The target is a DUF2059 domain-containing protein from Bacteria candidate phyla.

Target sequence: MDIDYSKIEAELVEELALAGLPQPKREELLGKMLEALLKRIFMDTMERLGEKGMTEYESLIETEPSEAAVGKFLEEHIPNYGAFVQDIVDQFKKDIKAVAA

Starting nanobody, numbered sequentially along its chain: QVQLQESGGGLVQPGGSLRLSCAASGFTRRPNSYGWFRQAPGKEREFVAASNRLIAITNYADSVKGRFTISTDNAKNTVYLQMNSLNSGDTAVYYCAANLRRISYVERPSSYDYWGQGTQVTVSS

Predicted starting complex, target first:
Amino acid sequence: MDIDYSKIEAELVEELALAGLPQPKREELLGKMLEALLKRIFMDTMERLGEKGMTEYESLIETEPSEAAVGKFLEEHIPNYGAFVQDIVDQFKKDIKAVAA
Amino acid sequence: QVQLQESGGGLVQPGGSLRLSCAASGFTRRPNSYGWFRQAPGKEREFVAASNRLIAITNYADSVKGRFTISTDNAKNTVYLQMNSLNSGDTAVYYCAANLRRISYVERPSSYDYWGQGTQVTVSS
């Protein structure tokens, strides 16, 4: 699953009018927002898996699997995982925009 | 001792392809994220590609999207960067990086605790 962080950053700069910030501050803020997005994706993924799915996920992670193996597990338990992640990204952007307004 | 060792760099004609390898050794736990960065002379190190295995997410810099692919081979503890349709703007030293944190923003060099020594890629004009 590919996420275009550069596109998300550009959208956040425009929607939140961050161009007026000094570049070091703007980059710090964007970095924190993207870390929060990744945490949201992880939390929402675990919530969608449910208790049984989370238990199976943690068992898988204990084996130190490849990215591909994790991707296969997530797709099997969350059909169209890419679309699921994109929905989280879209909602995150809406939430950030609503708070700034 | 933890080590990341890049290989596969070299001289290539415009439009050509290369596959970089990054052999990881000495880790007590498999890194959760790998990244590729590059640095041209006189420029800052810039992000190229990264992956986070816990949520199966990959990221690419705009300048390489659609041309480069990051992948892993767990049996060999190796991370790859397949580079296609190379142009002179891709000339740089390429660095492999890794971190053990579960969740971090993978496009920042500061998010990575381990770095390789780099491999030179030169695209002749």

No binding was measured: every structure and outcome here is a computed prediction.

## Ser51Lys and Arg108Tyr

Do Ser51Lys in CDR2 and Arg108Tyr in CDR3 send predicted binding up, down or leave it flat? Flat, so the starting nanobody remains the working design.

Ser51 only grazes the target's Glu67, whereas lysine forms a salt bridge with it. Tyr108 keeps arginine's contact with target Gly31, adds Glu27 and Leu30, and hydrogen-bonds to Glu9. However, binder Arg30 and Arg53 lose hydrogen bonds to the target backbone, perhaps cancelling the gains.

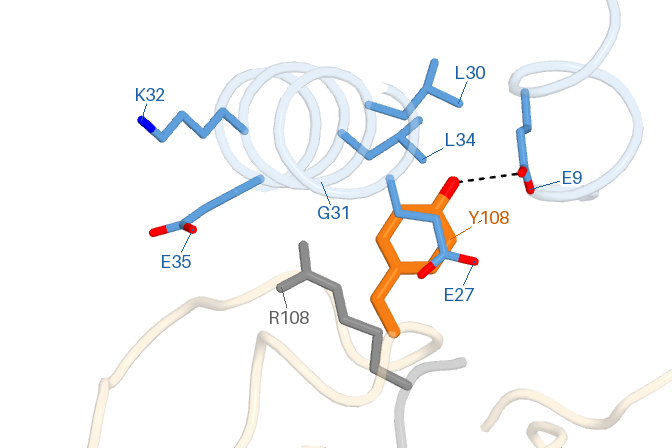
Arg108Tyr near target Glu9, Glu27, Leu30 and Gly31, with the old side chain gray, the new one orange and target residues blue. Throughout, dashed lines are the polar contacts of just the one model drawn; the text follows the consensus of the predictions, so the two can differ.

## Ala56Phe and Ile103Tyr

Would you expect Ala56Phe in CDR2 with Ile103Tyr in CDR3 to make a better or a worse binder? A far worse one, by prediction.

Ala56 ordinarily rests against the target's Val70 and forms a backbone hydrogen bond with Met1, while Ile103 lies on target Leu38, Lys39 and Phe42. This candidate cannot be placed reliably on the target. Crowding by the rings is plausible, but neither substitution can be singled out.

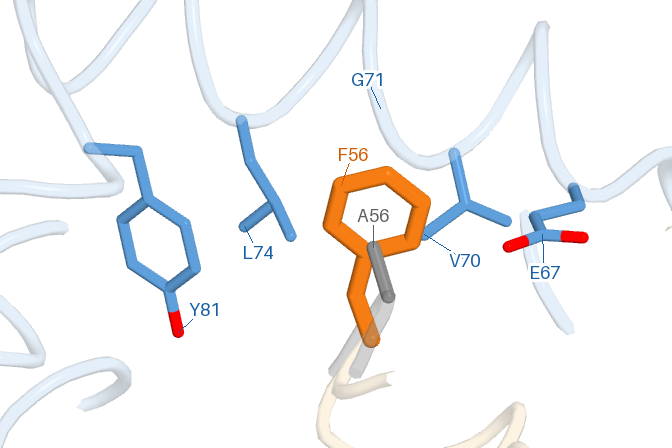
Ala56Phe with target Glu67, Val70, Gly71 and Leu74.

## Ile103Phe

Does Ile103Phe alone improve predicted binding? Yes, and this candidate becomes the working design.

Like isoleucine, phenylalanine contacts the target's Leu38, Lys39 and Phe42. Its broad, flat ring may cover this largely nonpolar helical surface more fully. Elsewhere contacts are traded: binder Ile55 gains target Ile41, while binder Leu54 loses target Ile61.

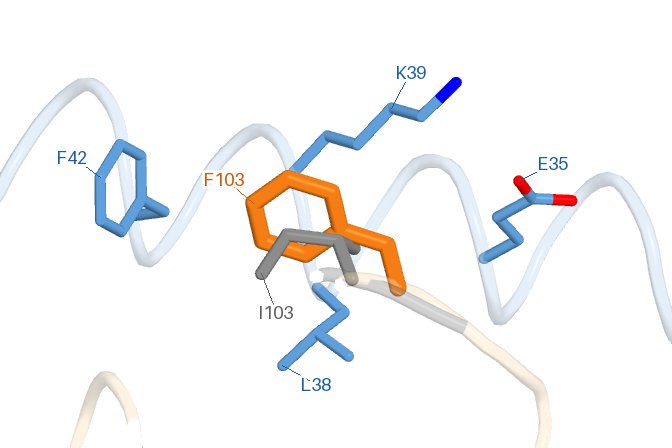
Ile103Phe beside target Leu38, Lys39 and Phe42.

## Phe103Val and Ser104Asp

What do Phe103Val and Ser104Asp in CDR3 do to predicted binding? It becomes much weaker, and both are discarded.

No dependable complex emerges. Valine offers less surface than the ring it replaces, and aspartate puts a charge where serine lightly touched the target's hydrophobic Leu38. Either could be responsible.

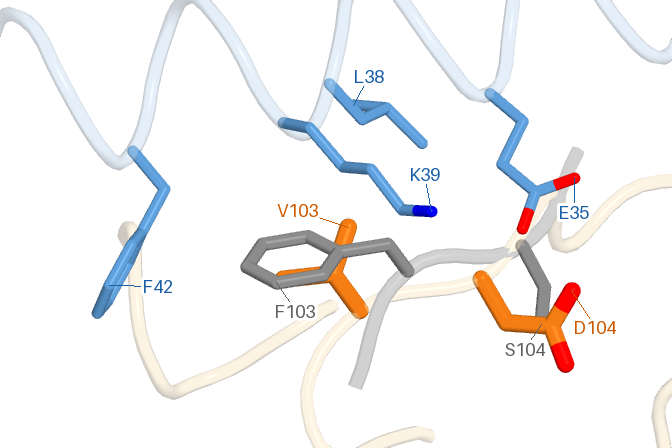
Phe103Val and Ser104Asp near target Glu35, Leu38, Lys39 and Phe42.

## Phe103Tyr and Glu107Trp

With Phe103Tyr and Glu107Trp in CDR3, is predicted binding up, down or flat? Down, so the working design stands.

Tyr103 keeps phenylalanine's partners. Trp107 spreads over the target's Tyr5, Ser6, Glu9 and Leu34, but lacks glutamate's hydrogen bond to Ser6, and binder Tyr105 loses its packing against Tyr5 and Glu9. The tryptophan may displace its neighbour, or the added hydroxyl at 103 may suit the nonpolar patch poorly.

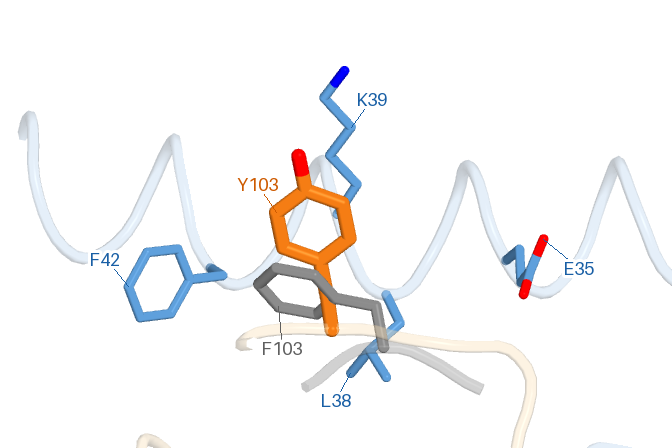
Phe103Tyr beside target Leu38, Lys39 and Phe42.

## Arg53Leu and Asn59Val

Do Arg53Leu and Asn59Val in CDR2 yield a better or a worse binder? A better one, the prediction says, and both are carried forward.

Position 53 only skims the target around Pro65 and Val70, before and after. Val59 gives up asparagine's hydrogen bond to the backbone of target Ile3 but stays against Tyr5, whose ring may prefer a nonpolar neighbour. Binder Ile55 also gains a backbone hydrogen bond to target Tyr81. The credit belongs to the pair.

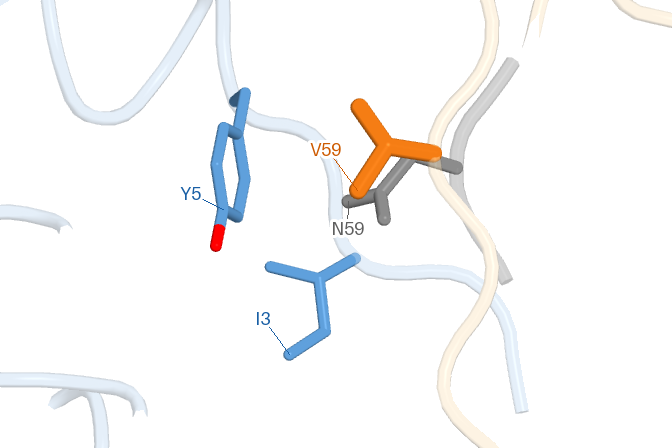
Asn59Val next to target Ile3 and Tyr5.

## Asn52Ile

Does Asn52Ile in CDR2 strengthen predicted binding? Yes, and it joins the working design.

Asparagine hardly reaches the target's Leu38, whereas isoleucine packs against it. Replacing a polar amide with a branched hydrocarbon probably extends the hydrophobic contact that binder Phe103 already makes there. Binder Leu53 also settles against target Val70.

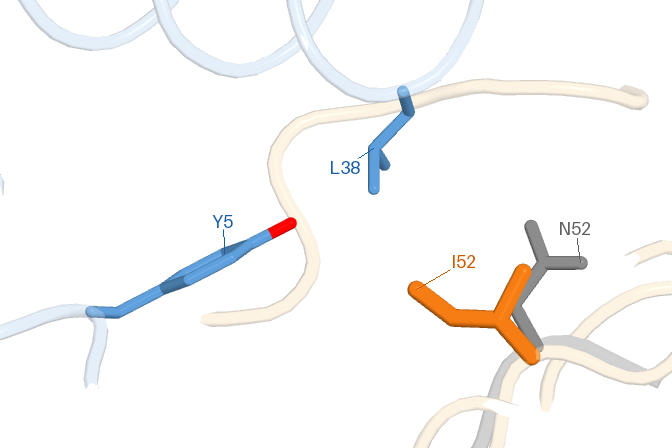
Asn52Ile near target Tyr5 and Leu38.

## Phe103Leu

What consequence does Phe103Leu have for predicted binding? It weakens, so phenylalanine stays.

Leucine touches the same target residues, Leu38, Lys39 and Phe42, so the contacts alone do not explain the drop. Greasiness seems insufficient here, and the ring's size or shape may matter.

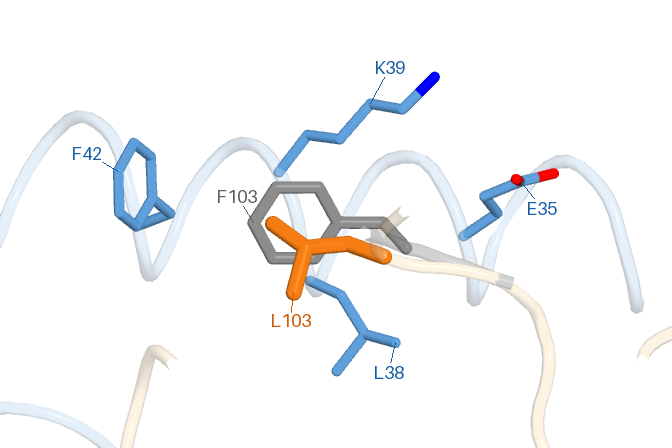
Phe103Leu beside target Leu38, Lys39 and Phe42.

## Ile52Gly

Up, down or flat: where does Ile52Gly take predicted binding? Sharply down, and isoleucine is kept.

Without a side chain, position 52 loses the target's Leu38. Binder Ile55 also loses its hydrogen bond to target Tyr81, and binder Ile57 and Arg102 part from target Ile41 and Phe42, respectively. Glycine probably leaves a gap and loosens CDR2, spreading the damage.

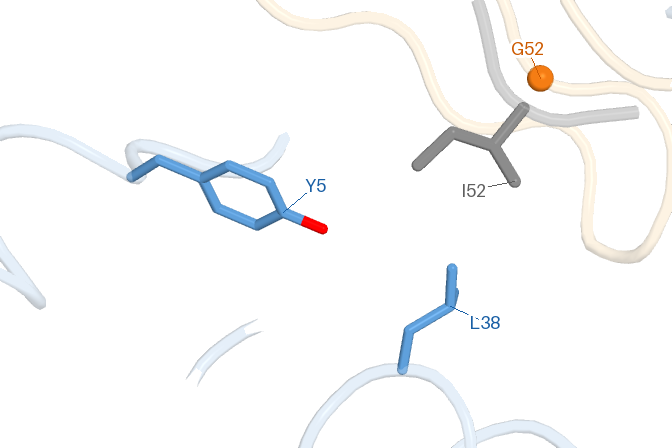
Ile52Gly near target Tyr5 and Leu38.

## Leu53Asn and Tyr105Lys

Is the binder better or worse with Leu53Asn in CDR2 and Tyr105Lys in CDR3? It is predicted to be worse, and neither is kept.

Leu53 lies against the target's Ser66, Glu67 and Val70, while asparagine retains only Glu67. Tyr105 contacts target Tyr5, Gly31 and Leu34 and hydrogen-bonds to Glu9; lysine instead meets Gly31 and Lys32. Reduced packing at 53 or neighbouring positive charges at 105 could account for the decline.

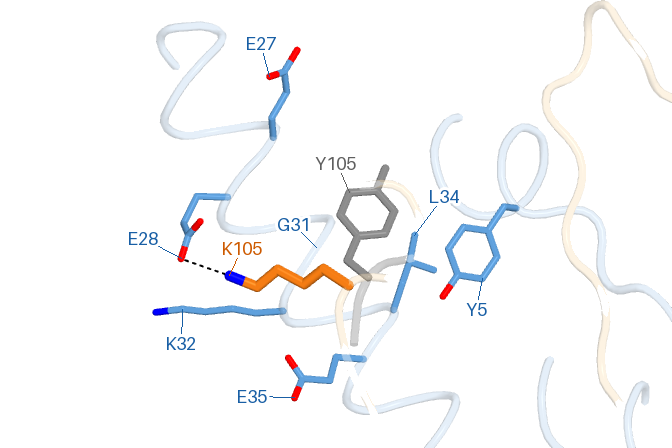
Tyr105Lys near target Tyr5, Gly31, Lys32 and Leu34.

## Ala56Arg

Does Ala56Arg improve predicted binding? No, it makes it far worse, and alanine stays.

The backbone hydrogen bond to the target's Met1 survives. Arginine leaves target Val70, reaches Glu67 and Gly71, and even hydrogen-bonds to the backbone of Glu67, while binder Arg102 loses target Phe42. The likely trouble is a long, charged side chain in a space suited to a methyl group.

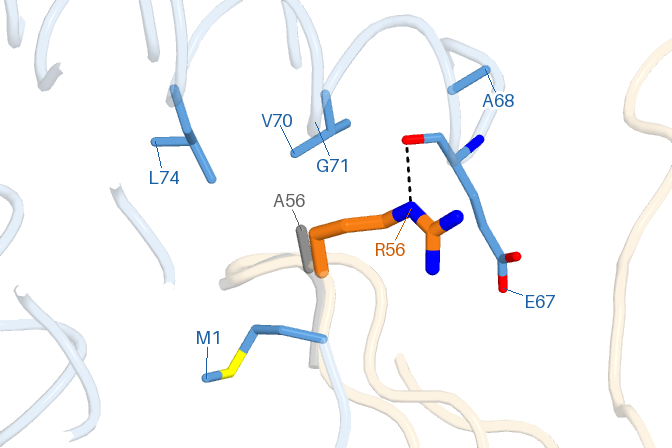
Ala56Arg among target Met1, Glu67, Val70 and Gly71.

## Arg30Leu and Ala56Lys

What happens to predicted binding with Arg30Leu in CDR1 and Ala56Lys in CDR2? It falls steeply, leaving the working design unchanged.

Leu30 contacts the target's Glu64, as arginine does. Lys56 trades target Val70 for Glu67 and Gly71, while binder Ile55 loses its bond to target Tyr81 and binder Ile57 slips off Met1. The resemblance to Ala56Arg points to crowding at 56, although Leu30 may contribute.

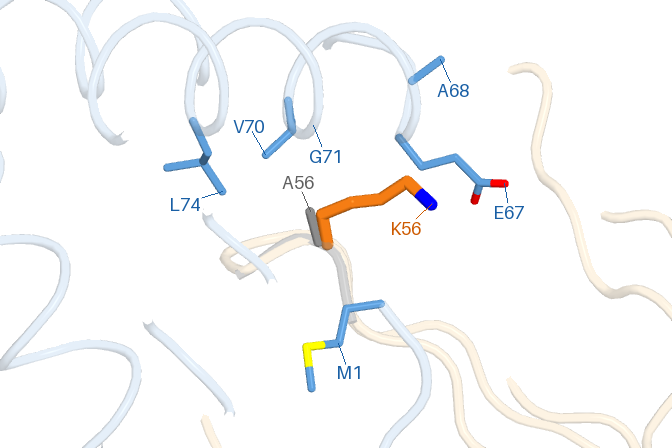
Ala56Lys among target Met1, Glu67, Val70 and Gly71.

## Ala56Leu and Thr58Val

Do Ala56Leu and Thr58Val in CDR2 move predicted binding up, down or not at all? A long way down, so both are dropped.

Leu56 keeps the target's Val70 and adds Glu67 and Leu74, yet binder Ile55 again loses its bond to target Tyr81. Val58 preserves the backbone pairing with target Met1 and Ile3 but lacks threonine's hydroxyl, which bonds to the Met1 backbone. Even uncharged bulk seems unwelcome at 56, though the missing hydroxyl may share the blame.

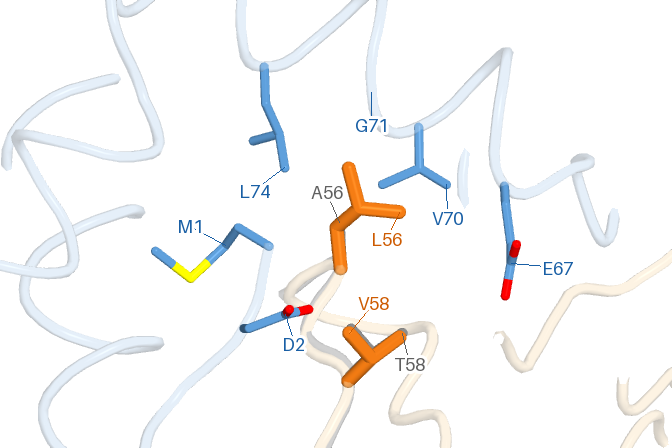
Ala56Leu and Thr58Val near target Met1, Asp2, Val70 and Leu74.

## Leu53Arg and Tyr105Ala

Would you call the candidate with Leu53Arg and Tyr105Ala a better or a worse binder? The prediction is better, and it becomes the working design.

The restored Arg53 gives up the target's Val70, keeps Ser66 and Glu67, and hydrogen-bonds to the backbone of Pro65. Its positive charge may suit this acidic stretch. Ala105 retains only target Gly31, so the tyrosine's wider contacts appear dispensable in this setting. Neither substitution is tested alone, but this result suggests that Val59 drove the earlier gain alongside Arg53Leu.

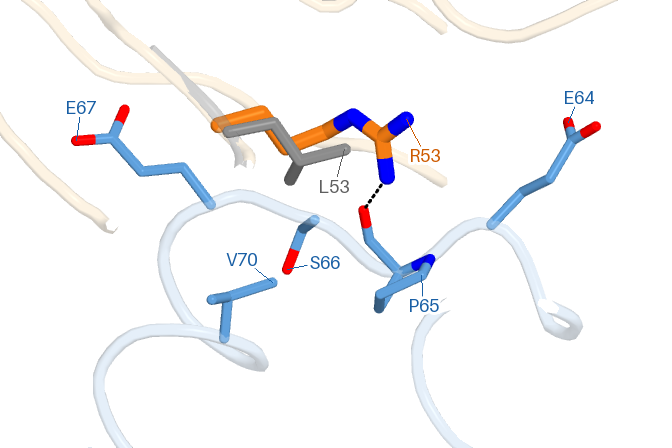
Leu53Arg near target Pro65, Ser66, Glu67 and Val70.

## Val59Asn and Phe103Ile

Does returning to the starting residues with Val59Asn and Phe103Ile help predicted binding? No, it makes it worse, so valine and phenylalanine remain.

Asn59 still touches the target's Tyr5, and Ile103 still meets Leu38, Lys39 and Phe42. However, binder Ile55 loses target Leu38, and binder Arg30 loses a backbone hydrogen bond to target Glu64. The decline agrees with the earlier preference for Phe103, though the share due to position 59 is unknown.

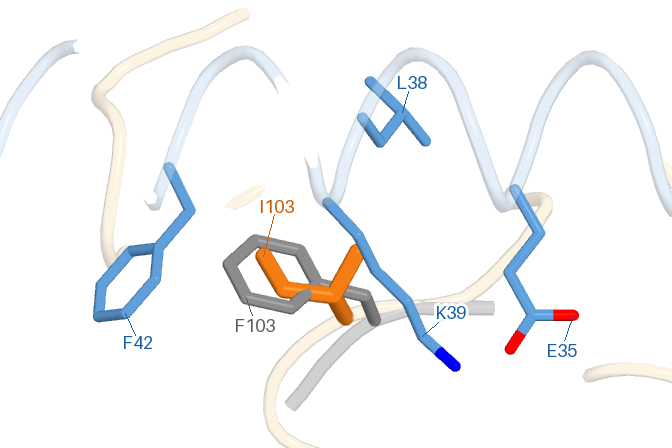
Phe103Ile beside target Leu38, Lys39 and Phe42.

## Ile55Met

What effect does Ile55Met in CDR2 have on predicted binding? It becomes weaker, and isoleucine is retained.

Methionine keeps the packing against the target's Leu38, Ile41 and Phe42 and the backbone hydrogen bond to Tyr81, so the contacts give no clear reason. The stiffer, branched isoleucine may fit at less cost in flexibility.

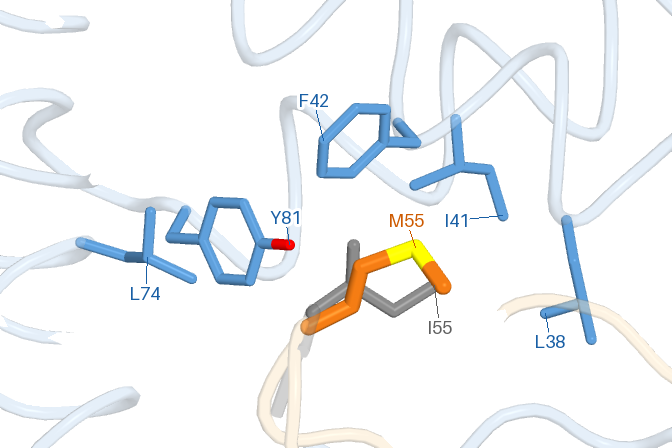
Ile55Met among target Leu38, Ile41, Phe42 and Tyr81.

## What the target wants

The best design carries Asn52Ile, Asn59Val, Ile103Phe and Tyr105Ala. It is predicted to bind far better than the starting nanobody, with a confidently modelled interface.

Its sequence: QVQLQESGGGLVQPGGSLRLSCAASGFTRRPNSYGWFRQAPGKEREFVAASIRLIAITVYADSVKGRFTISTDNAKNTVYLQMNSLNSGDTAVYYCAANLRRFSAVERPSSYDYWGQGTQVTVSS

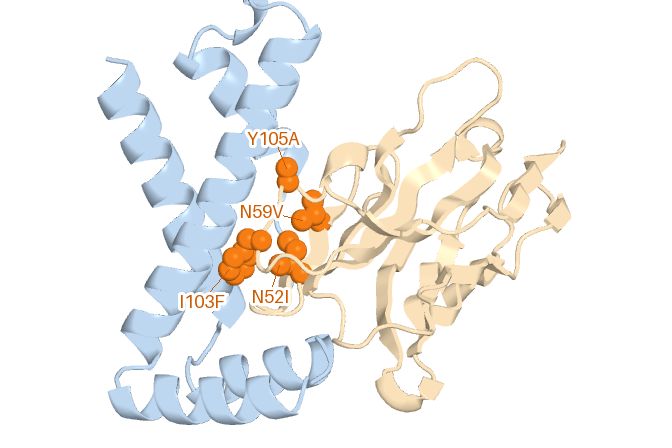
The whole final complex, with the target pale blue, the binder pale orange and side chains that differ from the start as orange spheres.

The predictions favor hydrophobic cover for the target's Leu38, Ile41 and Phe42, supplied by isoleucines at binder positions 52, 55 and 57 and phenylalanine at 103. Shape seems to matter, since Met55 and Leu103 reach the same partners yet fare worse.

They also favor keeping CDR2 paired with the backbone of target Met1 and Ile3, through a small Ala56 and a hydroxyl-bearing Thr58, with Val59 against target Tyr5. Binder Arg30 and Arg53 bond to the backbone of the target's Glu64 and Pro65, and alanine suffices at binder position 105. The evidence for positions 30, 53, 58, 59 and 105 comes only from paired substitutions.

Above all, the predictions argue against enlarging binder position 56, stripping the side chain from 52 or replacing Phe103, even when the substitution appears to add contacts.